Researcher: The starting design is a 72-residue minibinder against a bacterial lipopolysaccharide-assembly protein.

Target: MAFSGCIRYSFTGSTLPSHIKTVSIPLVENTTAEIGIEEKLRDQVYNAYTGLNVLSVVQDNGDADLRIRVIVYANVPDEYDASGNVKTYKVTITAQVAFVDTKENKAIFEDTITGSGIYDHRTENVDTGIGIALGMLKESIINNTVSGW

Starting binder: DDIFDNDEDFDIFKILTKIMKKILPGKEAKKYIKHAKKIAKKYRKGKVSKKYVIEYAIQLSIRFLIRKLLQQ

In silico complex, binder last:
Amino acid sequence: MAFSGCIRYSFTGSTLPSHIKTVSIPLVENTTAEIGIEEKLRDQVYNAYTGLNVLSVVQDNGDADLRIRVIVYANVPDEYDASGNVKTYKVTITAQVAFVDTKENKAIFEDTITGSGIYDHRTENVDTGIGIALGMLKESIINNTVSGW
Amino acid sequence: DDIFDNDEDFDIFKILTKIMKKILPGKEAKKYIKHAKKIAKKYRKGKVSKKYVIEYAIQLSIRFLIRKLLQQ
Repeated sequence: MAFSGCIRYSFTGSTLPSHIKTVSIPLVENTTAEIGIEEKLRDQVYNAYTGLNVLSVVQDNGDADLRIRVIVYANVPDEYDASGNVKTYKVTITAQVAFVDTKENKAIFEDTITGSGIYDHRTENVDTGIGIALGMLKESIINNTVSGW
Repeated sequence: DDIFDNDEDFDIFKILTKIMKKILPGKEAKKYIKHAKKIAKKYRKGKVSKKYVIEYAIQLSIRFLIRKLLQQ
């Protein structure tokens, strides 16, 4: 039952240092052949920070620097119909993310994260899958930078 | 249109756009211009800095050139 006590004492919230009030989001790097997903991701993250009012997004010299590098894009068959034709595709997008305290020059959070989105290619298009995958990346970034771990 | 007519700091953006319009096939050139216009709009809205726009244009140009090379 010590484990129940540990759960009650578990990490319960954001641990952002109190001096971090602004974030800068430099150019999102994209090493993949799918041009434009990097700016879509930046837009989603930018809008998420703006909507939360925990951190203010600045153009340069934020208290924290959010560095993102998209390294994998894949769009592969996921599900087949009864005739053996592809019904759905799965988009997978992987990014390296670092949230750096610029005064201490120290990563508060650093990880490689993956998002995925499934779309029915007969009724939808790849942009649906991309949107879902990028949404998952954005949620992971927000949860790891302004929410509890 | 010339989105940065009155700003000398954007000469490299204008040069890259002009070069890419000449080098890329017409369909790809239109895609490049679409992305370039989107980033210029973000600049006018104050969402990105001048430095950001230049860095973006360089990355965009490299990605389109790699795609052109690989399609040959």

How does it sit?

Modeller: Binder helix 3 supplies most contacts. Its Tyr52 and Tyr56 lie against target Leu27 and Glu39, Gln59 and Arg63 hydrogen-bond to a target loop's backbone, and Phe64 and Arg67 cover target Ile35. From helix 2, Lys42 forms salt bridges with target Glu39 and Asp43, and the following binder loop meets target Tyr46 and Gln59. All structures and binding outcomes here are predictions, with no measurements behind them.

Researcher: The start is our template, the design to beat. After K42R+L60F, does it bind more or less avidly?

Modeller: Far less avidly, the prediction says. Binder Arg42 keeps the salt bridges, and Phe60 in helix 3 rests on target Ile35, which leucine only grazed. Binder Gln59 loses its hydrogen bond to target Val28. The larger ring may disturb that helix's seating, but the contacts hardly explain so large a drop.

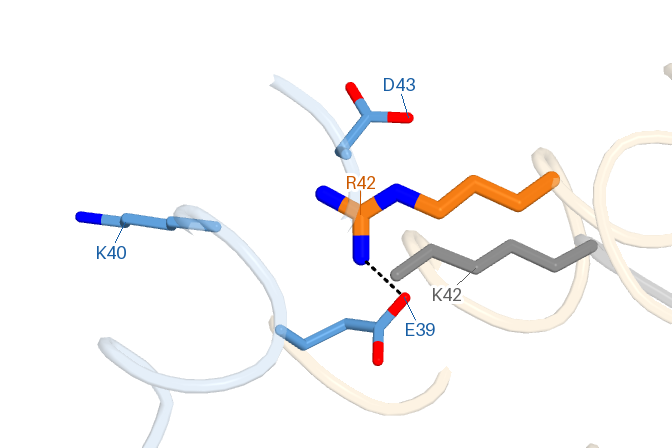
K42R beside target Glu39, Lys40 and Asp43, with the old side chain gray, the new one orange and target residues blue. Each close-up shows one of several predicted models, with close polar atoms joined by dashes; only those that persist from model to model count as bonds in the text.

Researcher: In what direction, if any, would Y52W+Q59R move binding?

Modeller: Sharply downward in the prediction, with no reliable docking. Binder Tyr52 hydrogen-bonded to target Glu39 and Arg42, and Gln59 to the backbone of target Val28 and Asn30. Tryptophan lacks the hydroxyl and arginine is longer than glutamine, so either could spoil the fit.

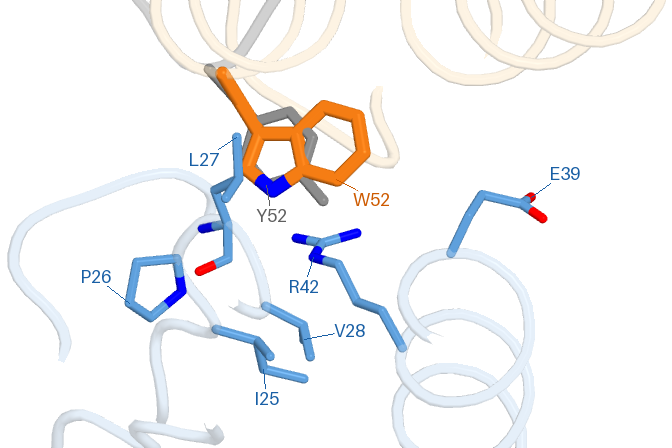
Y52W with target Pro26, Leu27, Glu39 and Arg42.

Researcher: Is the binder worse than the template after K42V+E55W+R63L?

Modeller: Yes, it is predicted to bind far worse, and its placement is uncertain. Valine cannot make binder Lys42's salt bridges, nor leucine Arg63's hydrogen bonds to the backbone of target Thr31 and Thr32. Losing these anchors plausibly matters, though Trp55 also adds bulk in helix 3, where glutamate just brushed target Leu27.

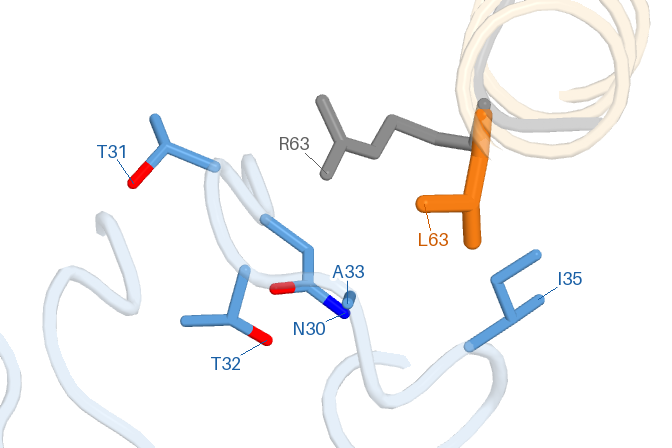
R63L laid onto the template's pose, near target Thr31, Thr32 and Ile35.

Researcher: What is the impact of H35F+Y56F+L60T on binding strength?

Modeller: Predicted strength is essentially unaffected, so the template stays. In helix 2, Phe35 leaves histidine's partner, target Ile35, for target Gly36, Glu39 and Lys40. Binder Phe56 keeps target Leu27 but loses Glu39, while Thr60 settles against target Ile35. Gains and losses may cancel.

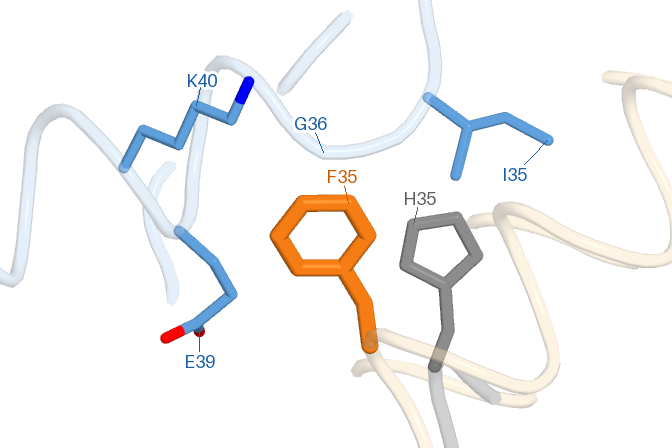
H35F with target Ile35, Gly36, Glu39 and Lys40.

Researcher: True or false: Y52H+Y56W+R67K would cost some binding.

Modeller: False; predicted binding is about the same, and the template stands. Binder His52 gives up tyrosine's hydrogen bonds, reaching target Asp60 and the backbone of target Gln59 instead. Trp56 still covers target Leu27. Lys67 lets go of target Ile35, but binder Lys31 and Tyr32 now touch it, perhaps compensating.

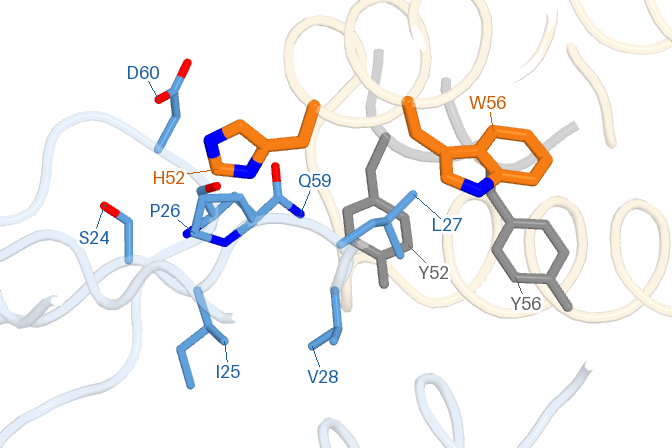
Y52H and Y56W with target Pro26, Leu27, Gln59 and Asp60.

Researcher: With I33L+I39R, is binding more or less avid?

Modeller: Much less avid, as modelled, with no dependable binding mode. Both sit in helix 2, where Ile33 had no lasting target contact and Ile39 skimmed target Glu39. Arginine looks attractive near an acid, but losing hydrophobic bulk might unsettle the binder's own packing. The contacts cannot tell us.

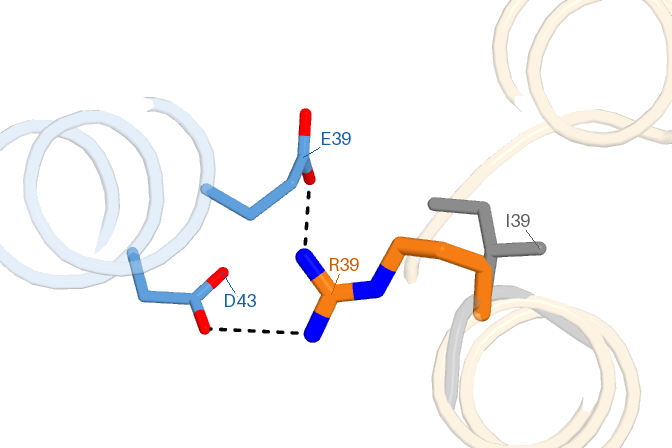
I39R near target Glu39 and Asp43.

Researcher: Which way would Q59W+R63K move binding?

Modeller: Upward in the prediction, and this becomes the template. Binder Trp59 trades glutamine's backbone hydrogen bonds for broad contact with target Leu27, Asn30, Ile35 and Glu38. Lys63 hydrogen-bonds to the backbone of target Asn30 and Thr32, where arginine used Thr31 and Thr32. The pair may divide the work, with the ring burying surface and the amine satisfying the loop's carbonyls.

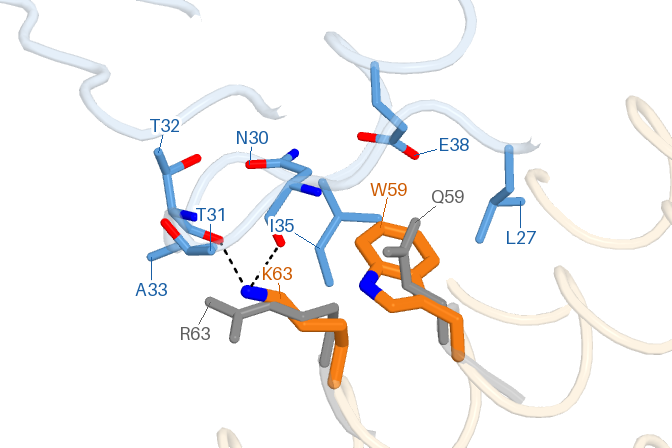
R63K and Q59W with target Leu27, Asn30, Thr32, Ile35 and Glu38.

Researcher: Does I39A+V48A+F64Q make a worse binder than this template?

Modeller: Yes, predicted binding is worse. Binder Ala39 loses its light touch on target Glu39, while Ala48 in the loop remains marginal. Gln64 scarcely reaches target Ile35, which phenylalanine covered. All three edits remove hydrophobic bulk, which probably outweighs binder Tyr56's new hydrogen bond to target Glu38.

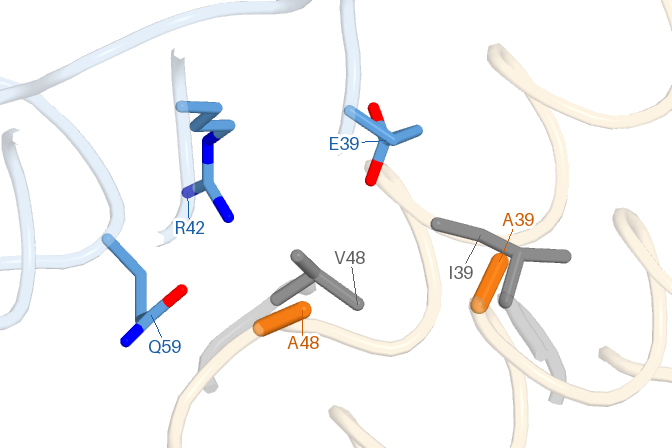
V48A and I39A near target Glu39, Arg42 and Gln59.

Researcher: How does I23V+A57I+W59Q affect binding strength?

Modeller: Computed strength decreases. Binder positions 23, in helix 1, and 57, in helix 3, have no stable target contact before or after. Gln59 regains a hydrogen bond to target Asn30's backbone but lacks the ring's contacts with Ile35 and Glu38. Binder Phe64 and Arg67 also leave target Ile35. This suggests tryptophan is useful, though the other edits could act through the fold.

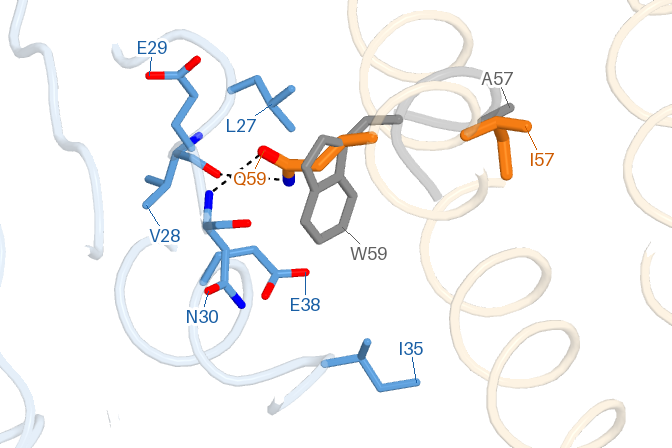
W59Q and A57I with target Leu27, Asn30, Ile35 and Glu38.

Researcher: True or false: T17I+K42R+R67Q would lose binding.

Modeller: False; it gains predicted binding and becomes the template. Binder Gln67 keeps arginine's contact with target Ile35 and adds a hydrogen bond to target Ala33's backbone. Binder Arg42 retains the salt bridges and leans on target Asp43, while Lys47 now engages target Asp43 and Asn47. Ile17 in helix 1, like threonine, makes no steady contact. K42R also featured in the first trial, so L60F looks the likelier problem there, although the backgrounds differ.

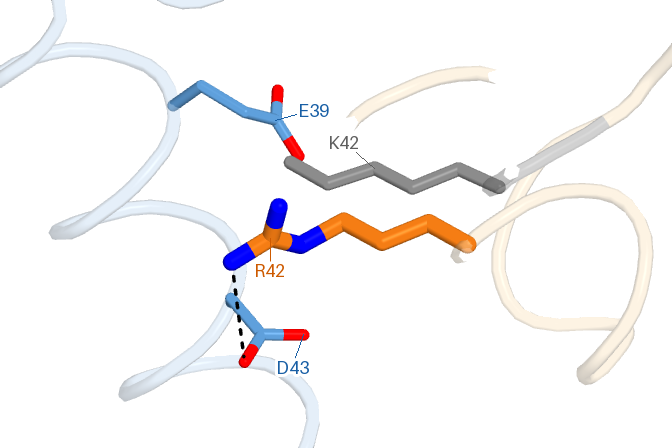
K42R with target Glu39 and Asp43.

Researcher: After I39M+K47R+K68Y, does it bind more or less avidly?

Modeller: More avidly, by prediction, so these edits carry forward too. Binder Met39 rests against target Glu39 as isoleucine did. Arg47 keeps lysine's partners, target Arg42, Asp43, Tyr46 and Asn47. Position 68 in helix 3 stays out of contact. Binder Gly46 and Val48 gain backbone hydrogen bonds to target Gln59, while Ser49 loses its own and binder Arg42 loses its salt bridge to target Glu39. The loop may sit better, but no single edit can take the credit.

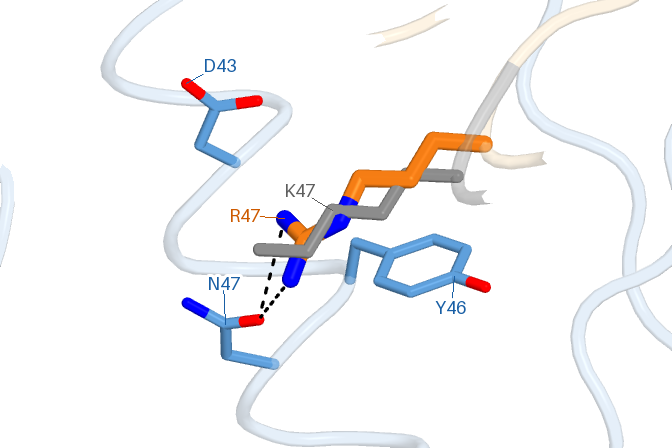
K47R with target Asp43, Tyr46 and Asn47.

Researcher: Where would G46A+W59N+Q67L take binding?

Modeller: Steeply downward, as computed. Binder Ala46 loses glycine's backbone hydrogen bond to target Gln59, and Val48 loses its bond too, perhaps because the loop needs glycine's flexibility. Asn59 touches only target Leu27, giving up Asn30 and Glu38. Leu67 no longer holds target Ala33 or Ile35. Contacts thin out at both ends of the interface.

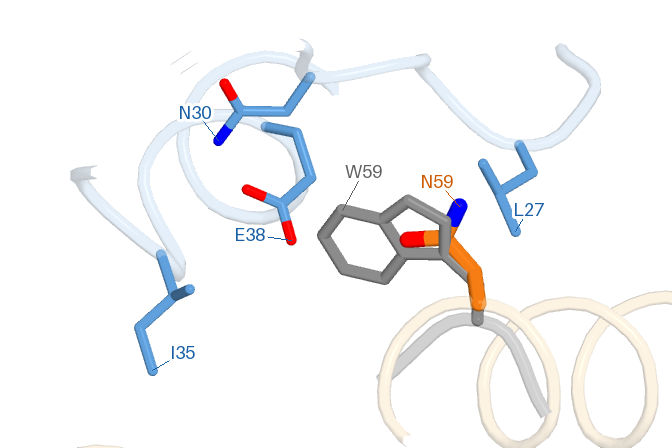
W59N with target Leu27, Asn30, Ile35 and Glu38.

Researcher: Would R47L+Y52F+Y56Q leave it worse than the template?

Modeller: Yes, far worse in the prediction, with no convincing complex. Leucine cannot reproduce binder Arg47's salt bridge to target Asp43, Phe52 lacks the hydroxyl for target Glu39 and Arg42, and Gln56 removes a ring from target Leu27. Positions 52 and 56 tolerated change earlier, but each then kept both a ring at 56 and a hydrogen-bonding side chain at 52.

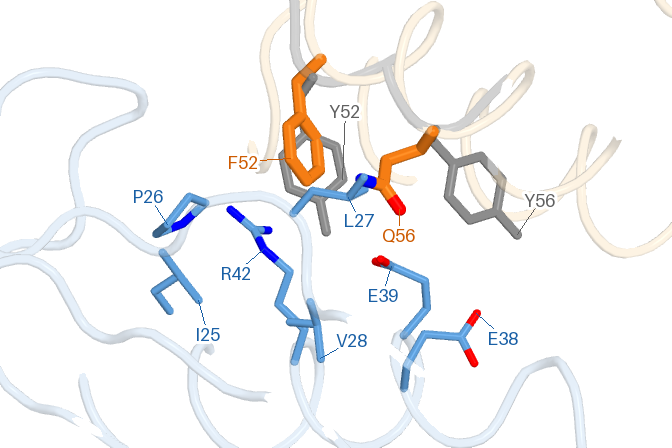
Y52F and Y56Q laid onto the template's pose, with target Leu27, Glu39 and Arg42.

Researcher: What does M39F+R42Y+W59F do to binding strength?

Modeller: Predicted strength falls greatly, and no trustworthy arrangement emerges. Binder Tyr42 has no positive charge for target Asp43. Phe39 replaces a flexible chain beside target Glu39 with a rigid ring, and Phe59 offers less surface than tryptophan to target Asn30 and Glu38. Any of these could contribute.

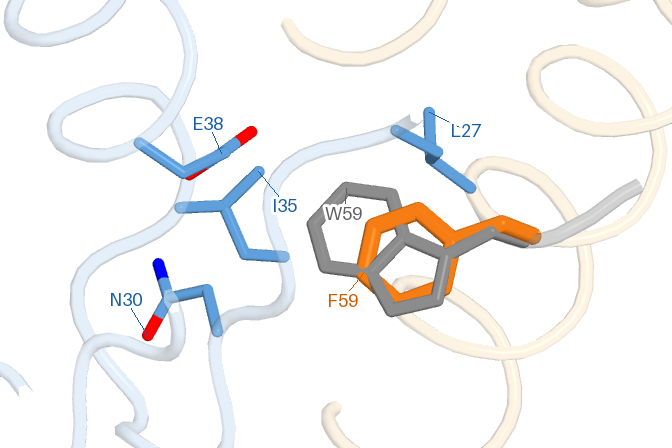
W59F laid onto the template's pose, near target Leu27, Asn30, Ile35 and Glu38.

Researcher: True or false: R42K+R47K+K63R would cost binding.

Modeller: True, much predicted binding is lost, although every charge is preserved. Binder Lys42 bridges target Glu39 and Asp43, but Lys47 loses its hold on target Asp43 and Asn47. Arg63 bonds to the backbone of target Asn30 and Thr32, missing Thr31. Binder Phe64 leaves target Ile35, and Gln67 leaves target Ala33. Side-chain shape seems to matter alongside charge.

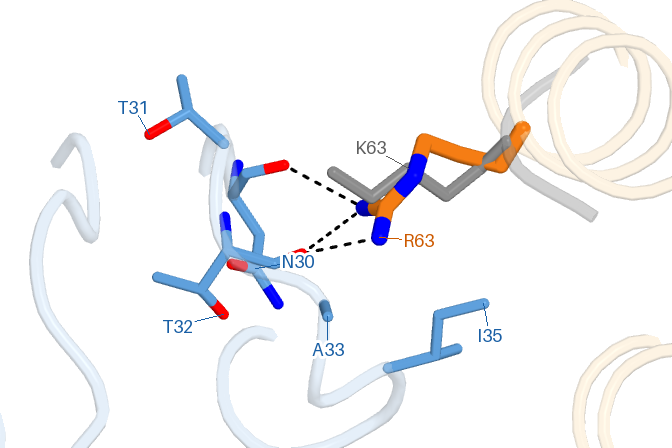
K63R with target Asn30, Thr31, Thr32, Ala33 and Ile35.

Researcher: And after H35T+W59N+F64D, more or less avidly?

Modeller: Far less avidly, the modelling suggests, with the binder's position unresolved. Binder His35 and Phe64 both lay against target Ile35, and Trp59 against target Asn30 and Glu38. Small polar replacements probably leave that surface poorly covered, and Asp64 would put a charge beside a hydrophobic side chain.

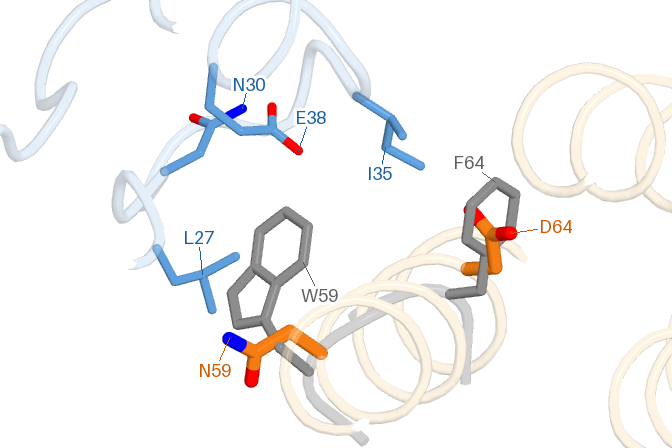
W59N and F64D with target Leu27, Asn30, Ile35 and Glu38.

Researcher: Which design comes out best overall?

Modeller: The one carrying T17I+I39M+K42R+K47R+Q59W+R63K+R67Q+K68Y. It is predicted to bind far better than the start, with a confidently modelled interface.

Final binder: DDIFDNDEDFDIFKILIKIMKKILPGKEAKKYIKHAKKMAKRYRKGRVSKKYVIEYAIWLSIKFLIQYLLQQ

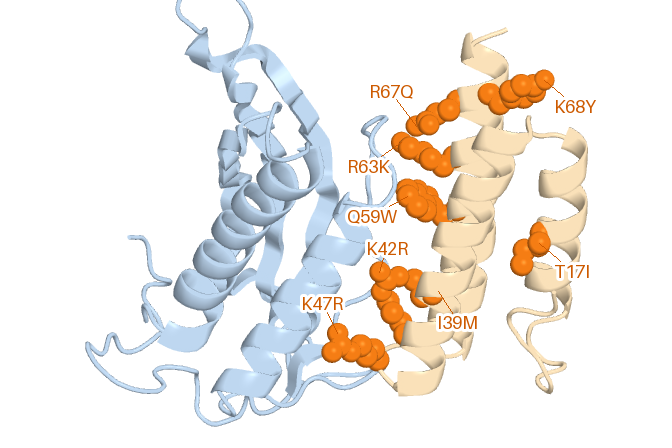
The whole final complex, with the target pale blue, the binder pale orange and side chains that differ from the start as orange spheres.

Researcher: What does this target want from a binder?

Modeller: The predictions favor positive side chains at binder positions 42 and 47, facing target Asp43, with arginine at both in the best design. Between them, Gly46 may help the loop's backbone reach target Gln59. Along helix 3, they favor a hydrogen-bonding ring at 52, an aromatic at 56 over target Leu27, and tryptophan at 59 against target Asn30 and Glu38. Lys63 and Gln67 supply hydrogen bonds to the target backbone from Asn30 to Ala33, while Phe64 covers target Ile35.

They disfavor combinations that remove those positive charges, shrink position 59, make 64 polar, put phenylalanine at 60, or move 39 away from isoleucine or methionine. Even lysine and arginine should not be assumed interchangeable. Every trial combines edits, so each preference for a single position remains an inference.